Side chains at the interface of a minibinder and a Cellvibrio acetyltransferase

The target is a GNAT family acetyltransferase from Cellvibrio, possibly a single domain of it: MRTIRRATKDDSEAIAELYRELAPEVSTTVLPERVAVAANSAHTHLLVCDEGGEIIATALVCLCQDVMYGNQPFAIVDNMVVSEHYLREGIGKSLVDYIEDFCAQQDCSKIMLLASSENRSARDFYTAMGYDPDAKIGFVKYRKYFGI

The starting binder has 94 residues: SSWADKFVRLPIIYRDPDDPGKEVEANIFAKIEDGKLVNAMIIDKDTELLVYMNYDDLREYLKEELGMSEEEIDKIMEKLEEKLEEKLKELEEE

Here is the predicted structure of the unmutated complex.
Amino acid sequence: MRTIRRATKDDSEAIAELYRELAPEVSTTVLPERVAVAANSAHTHLLVCDEGGEIIATALVCLCQDVMYGNQPFAIVDNMVVSEHYLREGIGKSLVDYIEDFCAQQDCSKIMLLASSENRSARDFYTAMGYDPDAKIGFVKYRKYFGI
Amino acid sequence: SSWADKFVRLPIIYRDPDDPGKEVEANIFAKIEDGKLVNAMIIDKDTELLVYMNYDDLREYLKEELGMSEEEIDKIMEKLEEKLEEKLKELEEE
């Protein structure tokens, strides 16, 4: 049985492995206690795709409270990765479909995400899912550049 | 608005598997595509995702993960199909 659910602290090692696939050039640290905090958050939805007890994908969905459109929040999606062993099985589409359906149920005004400008595969994927790569301009400043 | 037209909703109550003295109120939202239910999403009292799956896995999930009886599951599945039929009739009249 394949389900998309919220992560628990027991998923921490599997999520860490997926993050190493997502960002092999970057040192990442997944703390079980931070995963447990996310599991109980009303605003942070750390998701996993569970295939018979194997964690094969993850995504982070943040519901941001807003004051511009009545009671509507908006969503930021980040850290989306599907296991390289499960590519081309439609898992990425299933995650995005779920996130969109959930955000609609939460009355979100929009969903925003960023992909590396060099990642054409991600751009083509999200564009095919109806995300507009030209709707906004993304500005990123990494911590090592703070104050410089 | 098209989001509500893409789903059937069924409220359910079940006993929390991790806290047997506690009842959980939730909704099943089952997605309609091509006249069929294709996905199911369970959300507690309007706020938090519990799970999302293919509709064909819903019966197994209710039994194995939520511990529901076959009688409860049969009623839920029957009600979901009834709501699908009602929604399809509404869409045909438009």

The site combines the target's N-terminal segment, M1 to R6, with a helix bearing Y98, D101, F102, A104, Q105 and Q106. Target N40, A42 and H45 lie alongside. All structures and binding outcomes here are computed, and none has been checked by experiment.

Each variant is compared with the baseline, the best design so far, and its mutations carry forward only if it becomes the new baseline. Residues belong to the binder unless marked as the target's.

Problem: On strand 1, F7 touches target D101, and on strand 4, V51 touches target T3. What does F7Q+V51F do?

Solution: It brings a large predicted loss. No reliable bound arrangement emerges, so contacts cannot explain the result or single out either mutation.

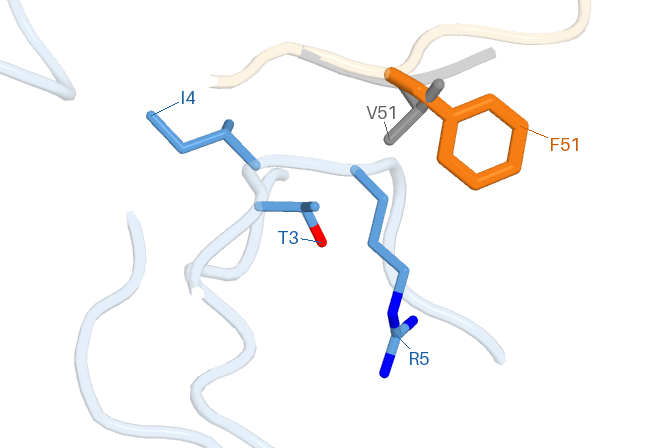
V51F beside target T3, I4 and R5, with the old side chain gray, the new one orange and target residues blue. The close-ups each come from a single predicted structure, whose polar contacts are dashed; a bond that most other predictions lack is treated as absent in the text.

Problem: Loop residue E48 forms a salt bridge with target R6, and Y61 in helix 1 rests against target M1. How does E48K+Y61F fare?

Solution: This variant is expected to be a stronger binder and becomes the baseline. K48 only grazes target R6, and F61 stays against target M1. Elsewhere, T47 gains a backbone hydrogen bond to target R6, and L50 meets target R6 and Y98. These contacts may outweigh the salt bridge, though neither mutation can be credited alone.

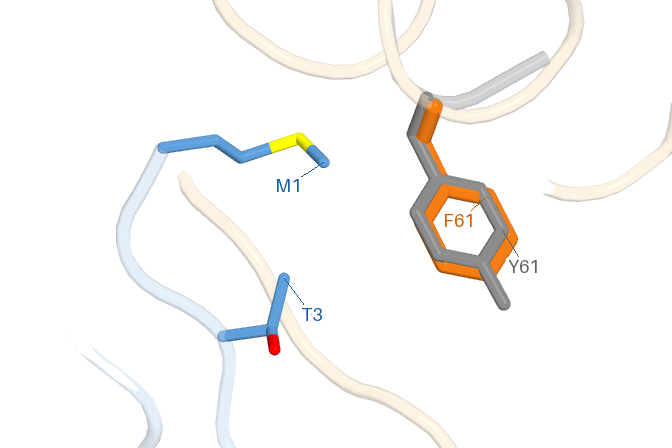
Y61F near target M1 and T3.

Problem: K31 on strand 2 pairs its charge with target D101, while M41 on strand 3 lies against target Y98, F102 and Q105. What follows from K31N+M41N?

Solution: The predicted loss is large, and the binder cannot be placed reliably. Short, neutral asparagine probably replaces neither lysine's charge nor methionine's nonpolar reach.

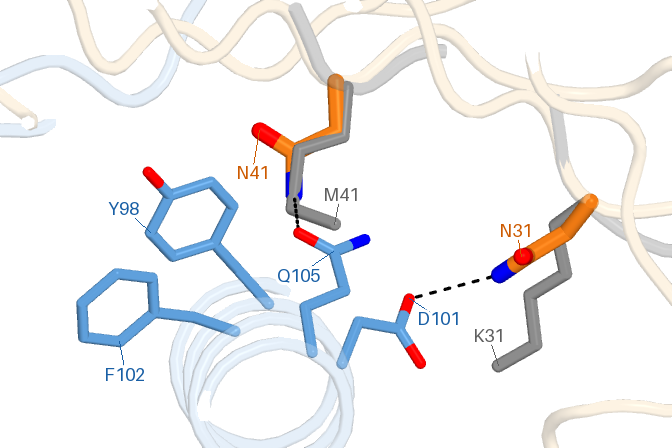
K31N+M41N with target Y98, D101, F102 and Q105.

Problem: Loop residue W3 hydrogen-bonds to target D101 and covers target D101, A104 and Q105. What happens with W3H?

Solution: A weaker binder is expected. H3 reaches only target A104, suggesting that the smaller, more polar ring covers too little of the helix.

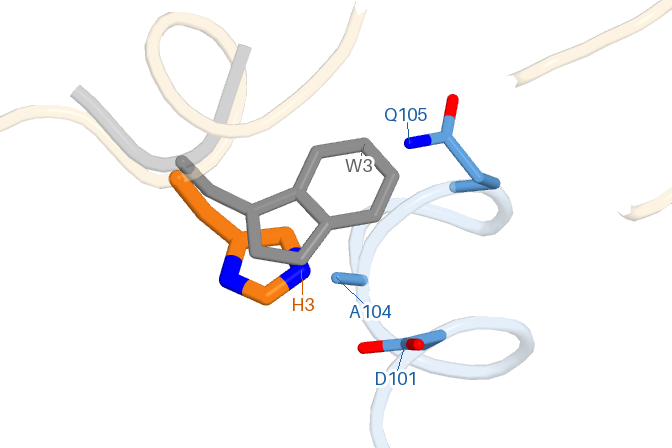
W3H beside target D101, A104 and Q105.

Problem: L50 on strand 4 sits among target R6, H45, Y98 and F102. How does L50Y compare?

Solution: It is expected to be a much weaker binder. Y50 makes a backbone hydrogen bond with target R6 and keeps the other neighbors except target Y98. The ring may be too bulky to settle beside that tyrosine.

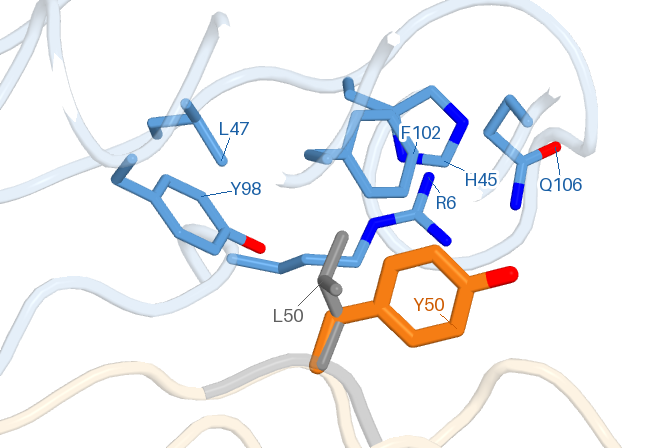
L50Y among target R6, H45, Y98 and F102.

Problem: W3 spans target D101, A104 and Q105, and F29 on strand 2 also touches target Q105. What does W3F+F29Y change?

Solution: A predicted gain makes this the baseline. F3 gives up target D101 but retains target A104 and Q105, while Y29 adds a hydrogen bond to target Q105. Tyrosine's hydroxyl plausibly suits that amide, but the two effects are not separated.

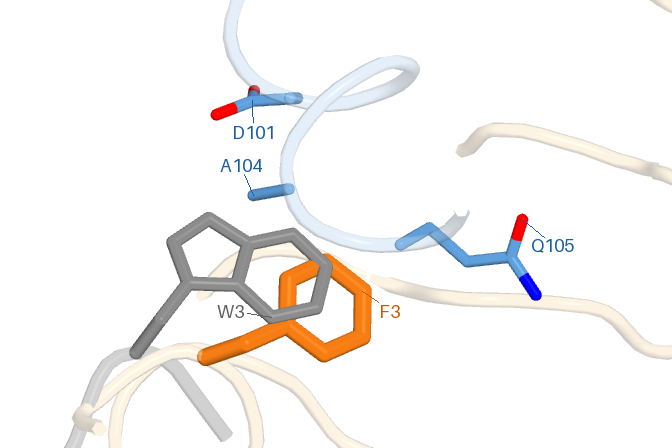
W3F near target D101, A104 and Q105.

Problem: Y29 both leans on and hydrogen-bonds to target Q105. What is the effect of Y29T?

Solution: The result is a large predicted loss. T29 preserves both interactions, yet K31 loses its packing against target D101, as does I43 against target Q105. The aromatic ring may help position these neighbors.

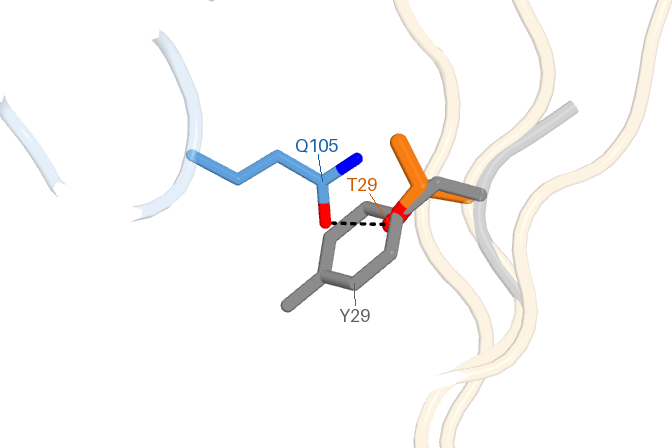
Y29T beside target Q105.

Problem: F7 contacts target D101, and loop residue T47 has a backbone hydrogen bond to target R6. How does F7K+T47N do?

Solution: It is expected to be a weaker binder. K7 hydrogen-bonds to target Q105 and Y52 to target D101, but F3 leaves target Q105, and N47 merely brushes target H45 and Q106. The new bonds apparently do not repay the lost contacts.

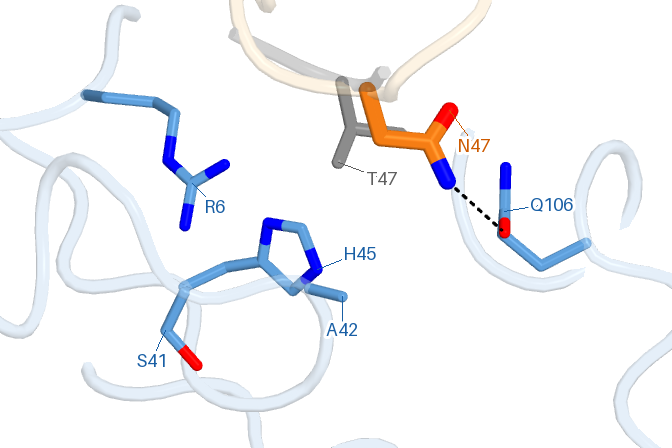
T47N with target R6, H45 and Q106.

Problem: Y29 bonds to target Q105, and M41 spans target Y98, D101, F102 and Q105. What comes of Y29S+M41L?

Solution: A much weaker binder is predicted. S29 hardly reaches target Q105, L41 keeps only target Y98 and Q105, and F3 loses target Q105. Shortening both side chains probably leaves the helix poorly covered.

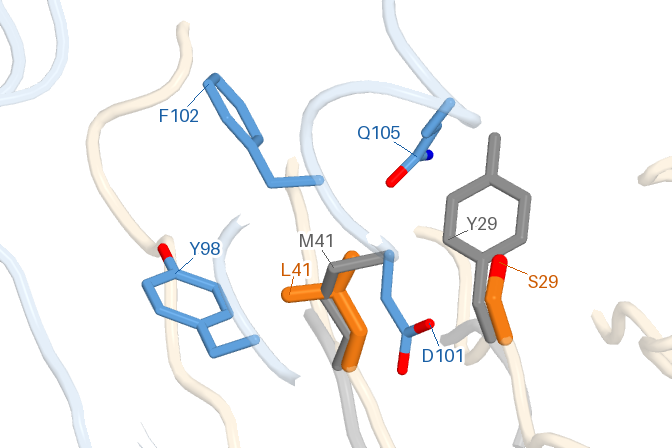
Y29S+M41L facing target Y98, D101, F102 and Q105.

Problem: Y29 has its hydrogen bond to target Q105, and K31 its salt bridge to target D101. What about Y29F+K31Q?

Solution: The pair gives a large predicted loss. F29 touches target Q105 without a hydrogen bond, and Q31 scarcely meets target D101. An earlier baseline tolerated F29, which hints that the missing charge matters without isolating it.

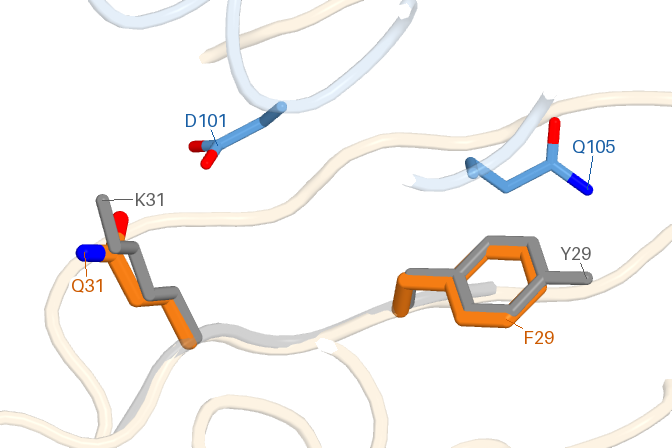
Y29F+K31Q with target D101 and Q105.

Problem: F3 lies over target A104 and Q105, and T47 bonds to target R6. Where does F3W+T47G lead?

Solution: It leads to a predicted loss. W3 keeps only target A104, and the backbone bond at G47 goes to target Q106 instead. K48, L49 and Y52 gain contacts, but M41 and L50 leave target Y98, and L50 also leaves target R6. The interface seems to shift into a poorer fit.

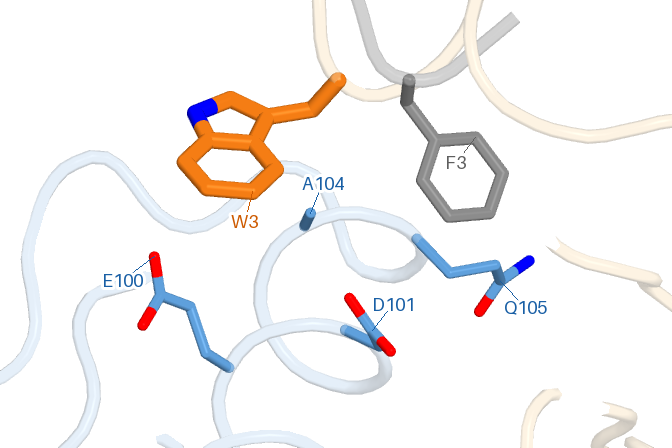
F3W near target D101, A104 and Q105.

Problem: K48 makes only glancing contact with target R6. What does K48L do?

Solution: The variant is expected to be a weaker binder. L48 nestles against target R6, N40, S41 and A42, but T47 loses its backbone hydrogen bond to target R6. That bond may be worth more than the added packing.

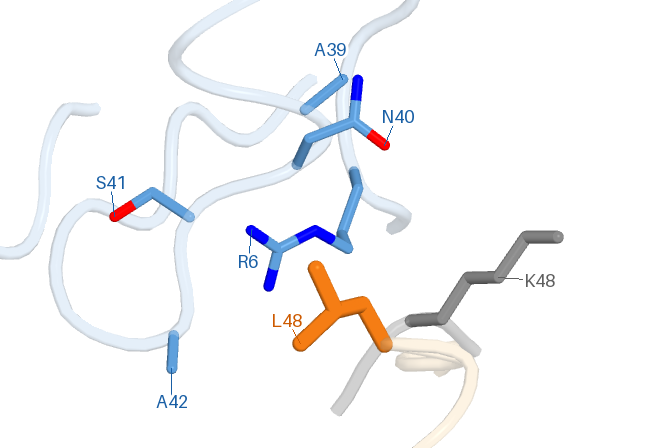
K48L beside target R6, N40, S41 and A42.

Problem: M41 lies along the target helix, and T47 bonds to target R6. How does M41S+T47W compare?

Solution: The predicted loss is large. W47 keeps the bond and adds contacts with target A42, H45, L63, F102 and Q106. However, binder S41 just skims target Y98, and I43 loses target Q105. A bulkier loop residue apparently cannot offset thinner packing on the helix.

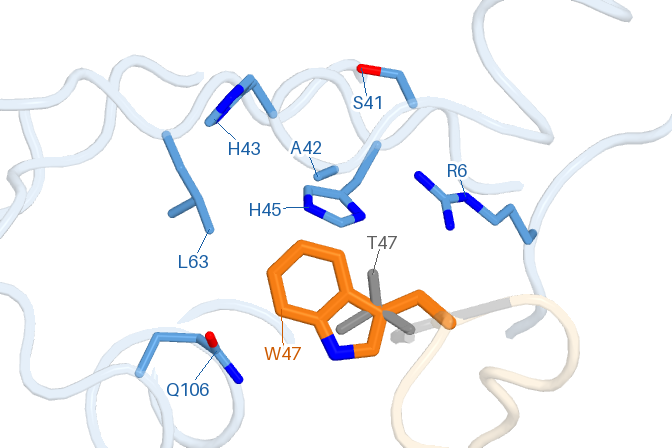
T47W among target R6, A42, H45, L63 and Q106.

Problem: M41 touches target Y98, D101, F102 and Q105. What happens with M41V alone?

Solution: A much weaker binder is expected. V41 has no lasting target contact, Y29 separates from target Q105, and I43 from target F102. Short, branched valine probably cannot fill the space that flexible methionine occupies.

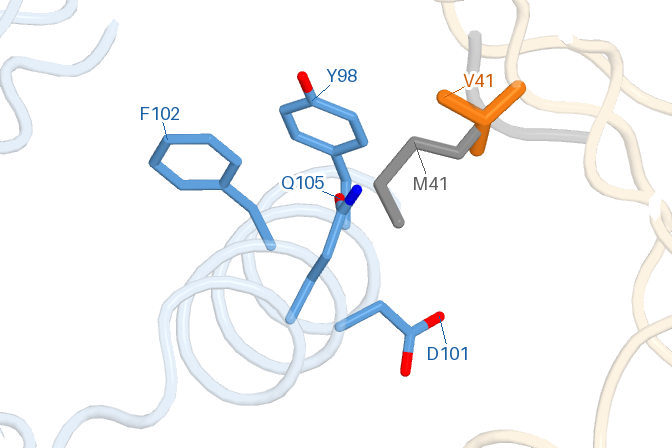
M41V facing target Y98, D101, F102 and Q105.

Problem: L50 contacts target R6, H45, Y98 and F102, and in this baseline shares a backbone hydrogen bond with target R6. How does L50T fare?

Solution: It yields a predicted gain and becomes the baseline. T50 drops the backbone bond and some packing, but stays against target R6 and hydrogen-bonds to target Y98. A small hydroxyl-bearing side chain may suit this partly polar spot better than leucine or bulky tyrosine.

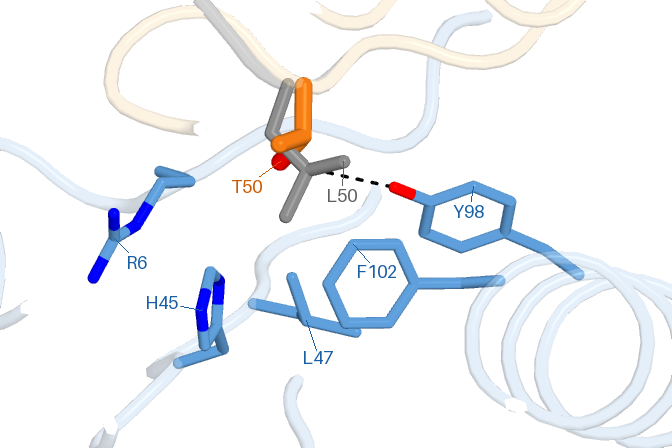
L50T among target R6, H45, Y98 and F102.

Problem: F3 covers target A104 and Q105. Y52 on strand 4 pairs backbones with target I4 and rests against target I4 and Y98. What does F3V+Y52Q change?

Solution: It is expected to be a weaker binder. The backbone pairing survives, but V3 loses target Q105 and Q52 loses its packing against target I4. Either missing ring could contribute.

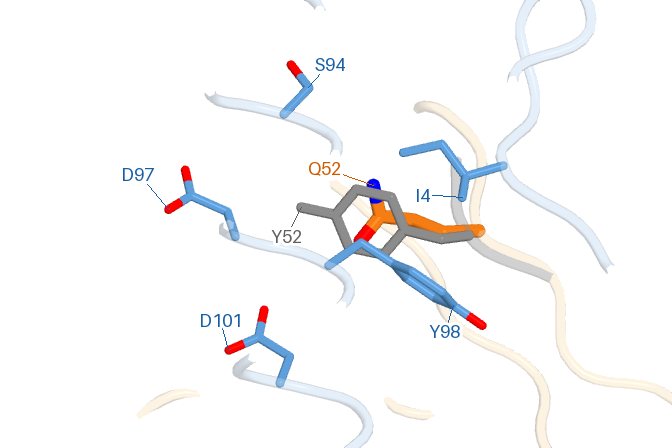
Y52Q near target I4 and Y98.

Problem: Neither D18 in a loop nor E93 in helix 2 has a persistent target contact. What follows from D18E+E93A?

Solution: Predicted binding is essentially unchanged, and the baseline stays. Neither new residue engages the target, which probably explains the result.

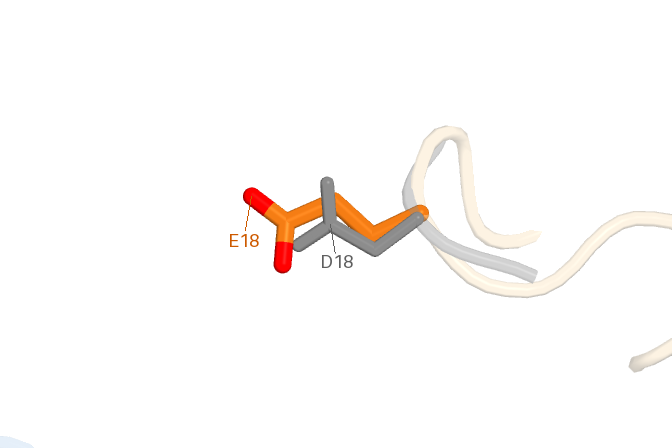
D18E, with no target residue close enough to draw.

The best design carries W3F+F29Y+E48K+L50T+Y61F. Its interface is confidently modelled, and it is expected to be a much stronger binder than the start.

Final sequence: SSFADKFVRLPIIYRDPDDPGKEVEANIYAKIEDGKLVNAMIIDKDTKLTVYMNYDDLREFLKEELGMSEEEIDKIMEKLEEKLEEKLKELEEE

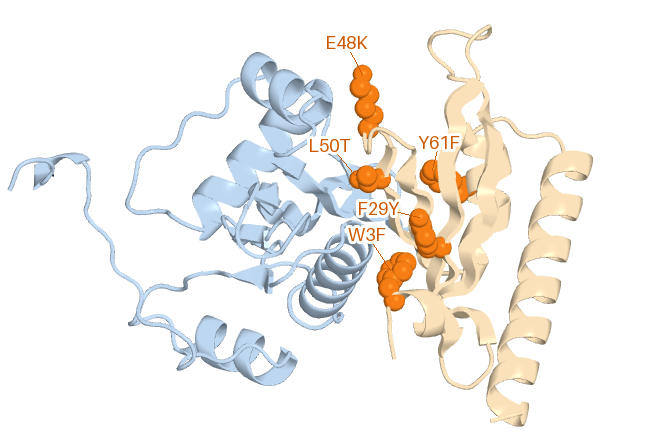
The final complex, with the target pale blue, the binder pale orange and side chains that differ from the start as orange spheres.

Against the target helix, the predictions favor long, flexible M41 over target Y98 and F102, with nonpolar I43 alongside. They also favor aromatic, hydrogen-bonding Y29 at target Q105. Positive K31 opposite target D101 and phenylalanines at positions 3 and 7 complete this face, though their support comes mostly from paired mutations.

Along the target's N-terminal segment, the favored design has small, polar T50 bonding to target Y98, aromatic Y52 pairing with target I4, and T47 keeping its backbone bond to target R6. V51 meets target T3 and R5, while D57 and F61 meet target M1. The predictions argue against shortening positions 29 and 41, putting a bulky ring at 50, or adding loop contacts at the expense of the existing hold on target R6 and Y98.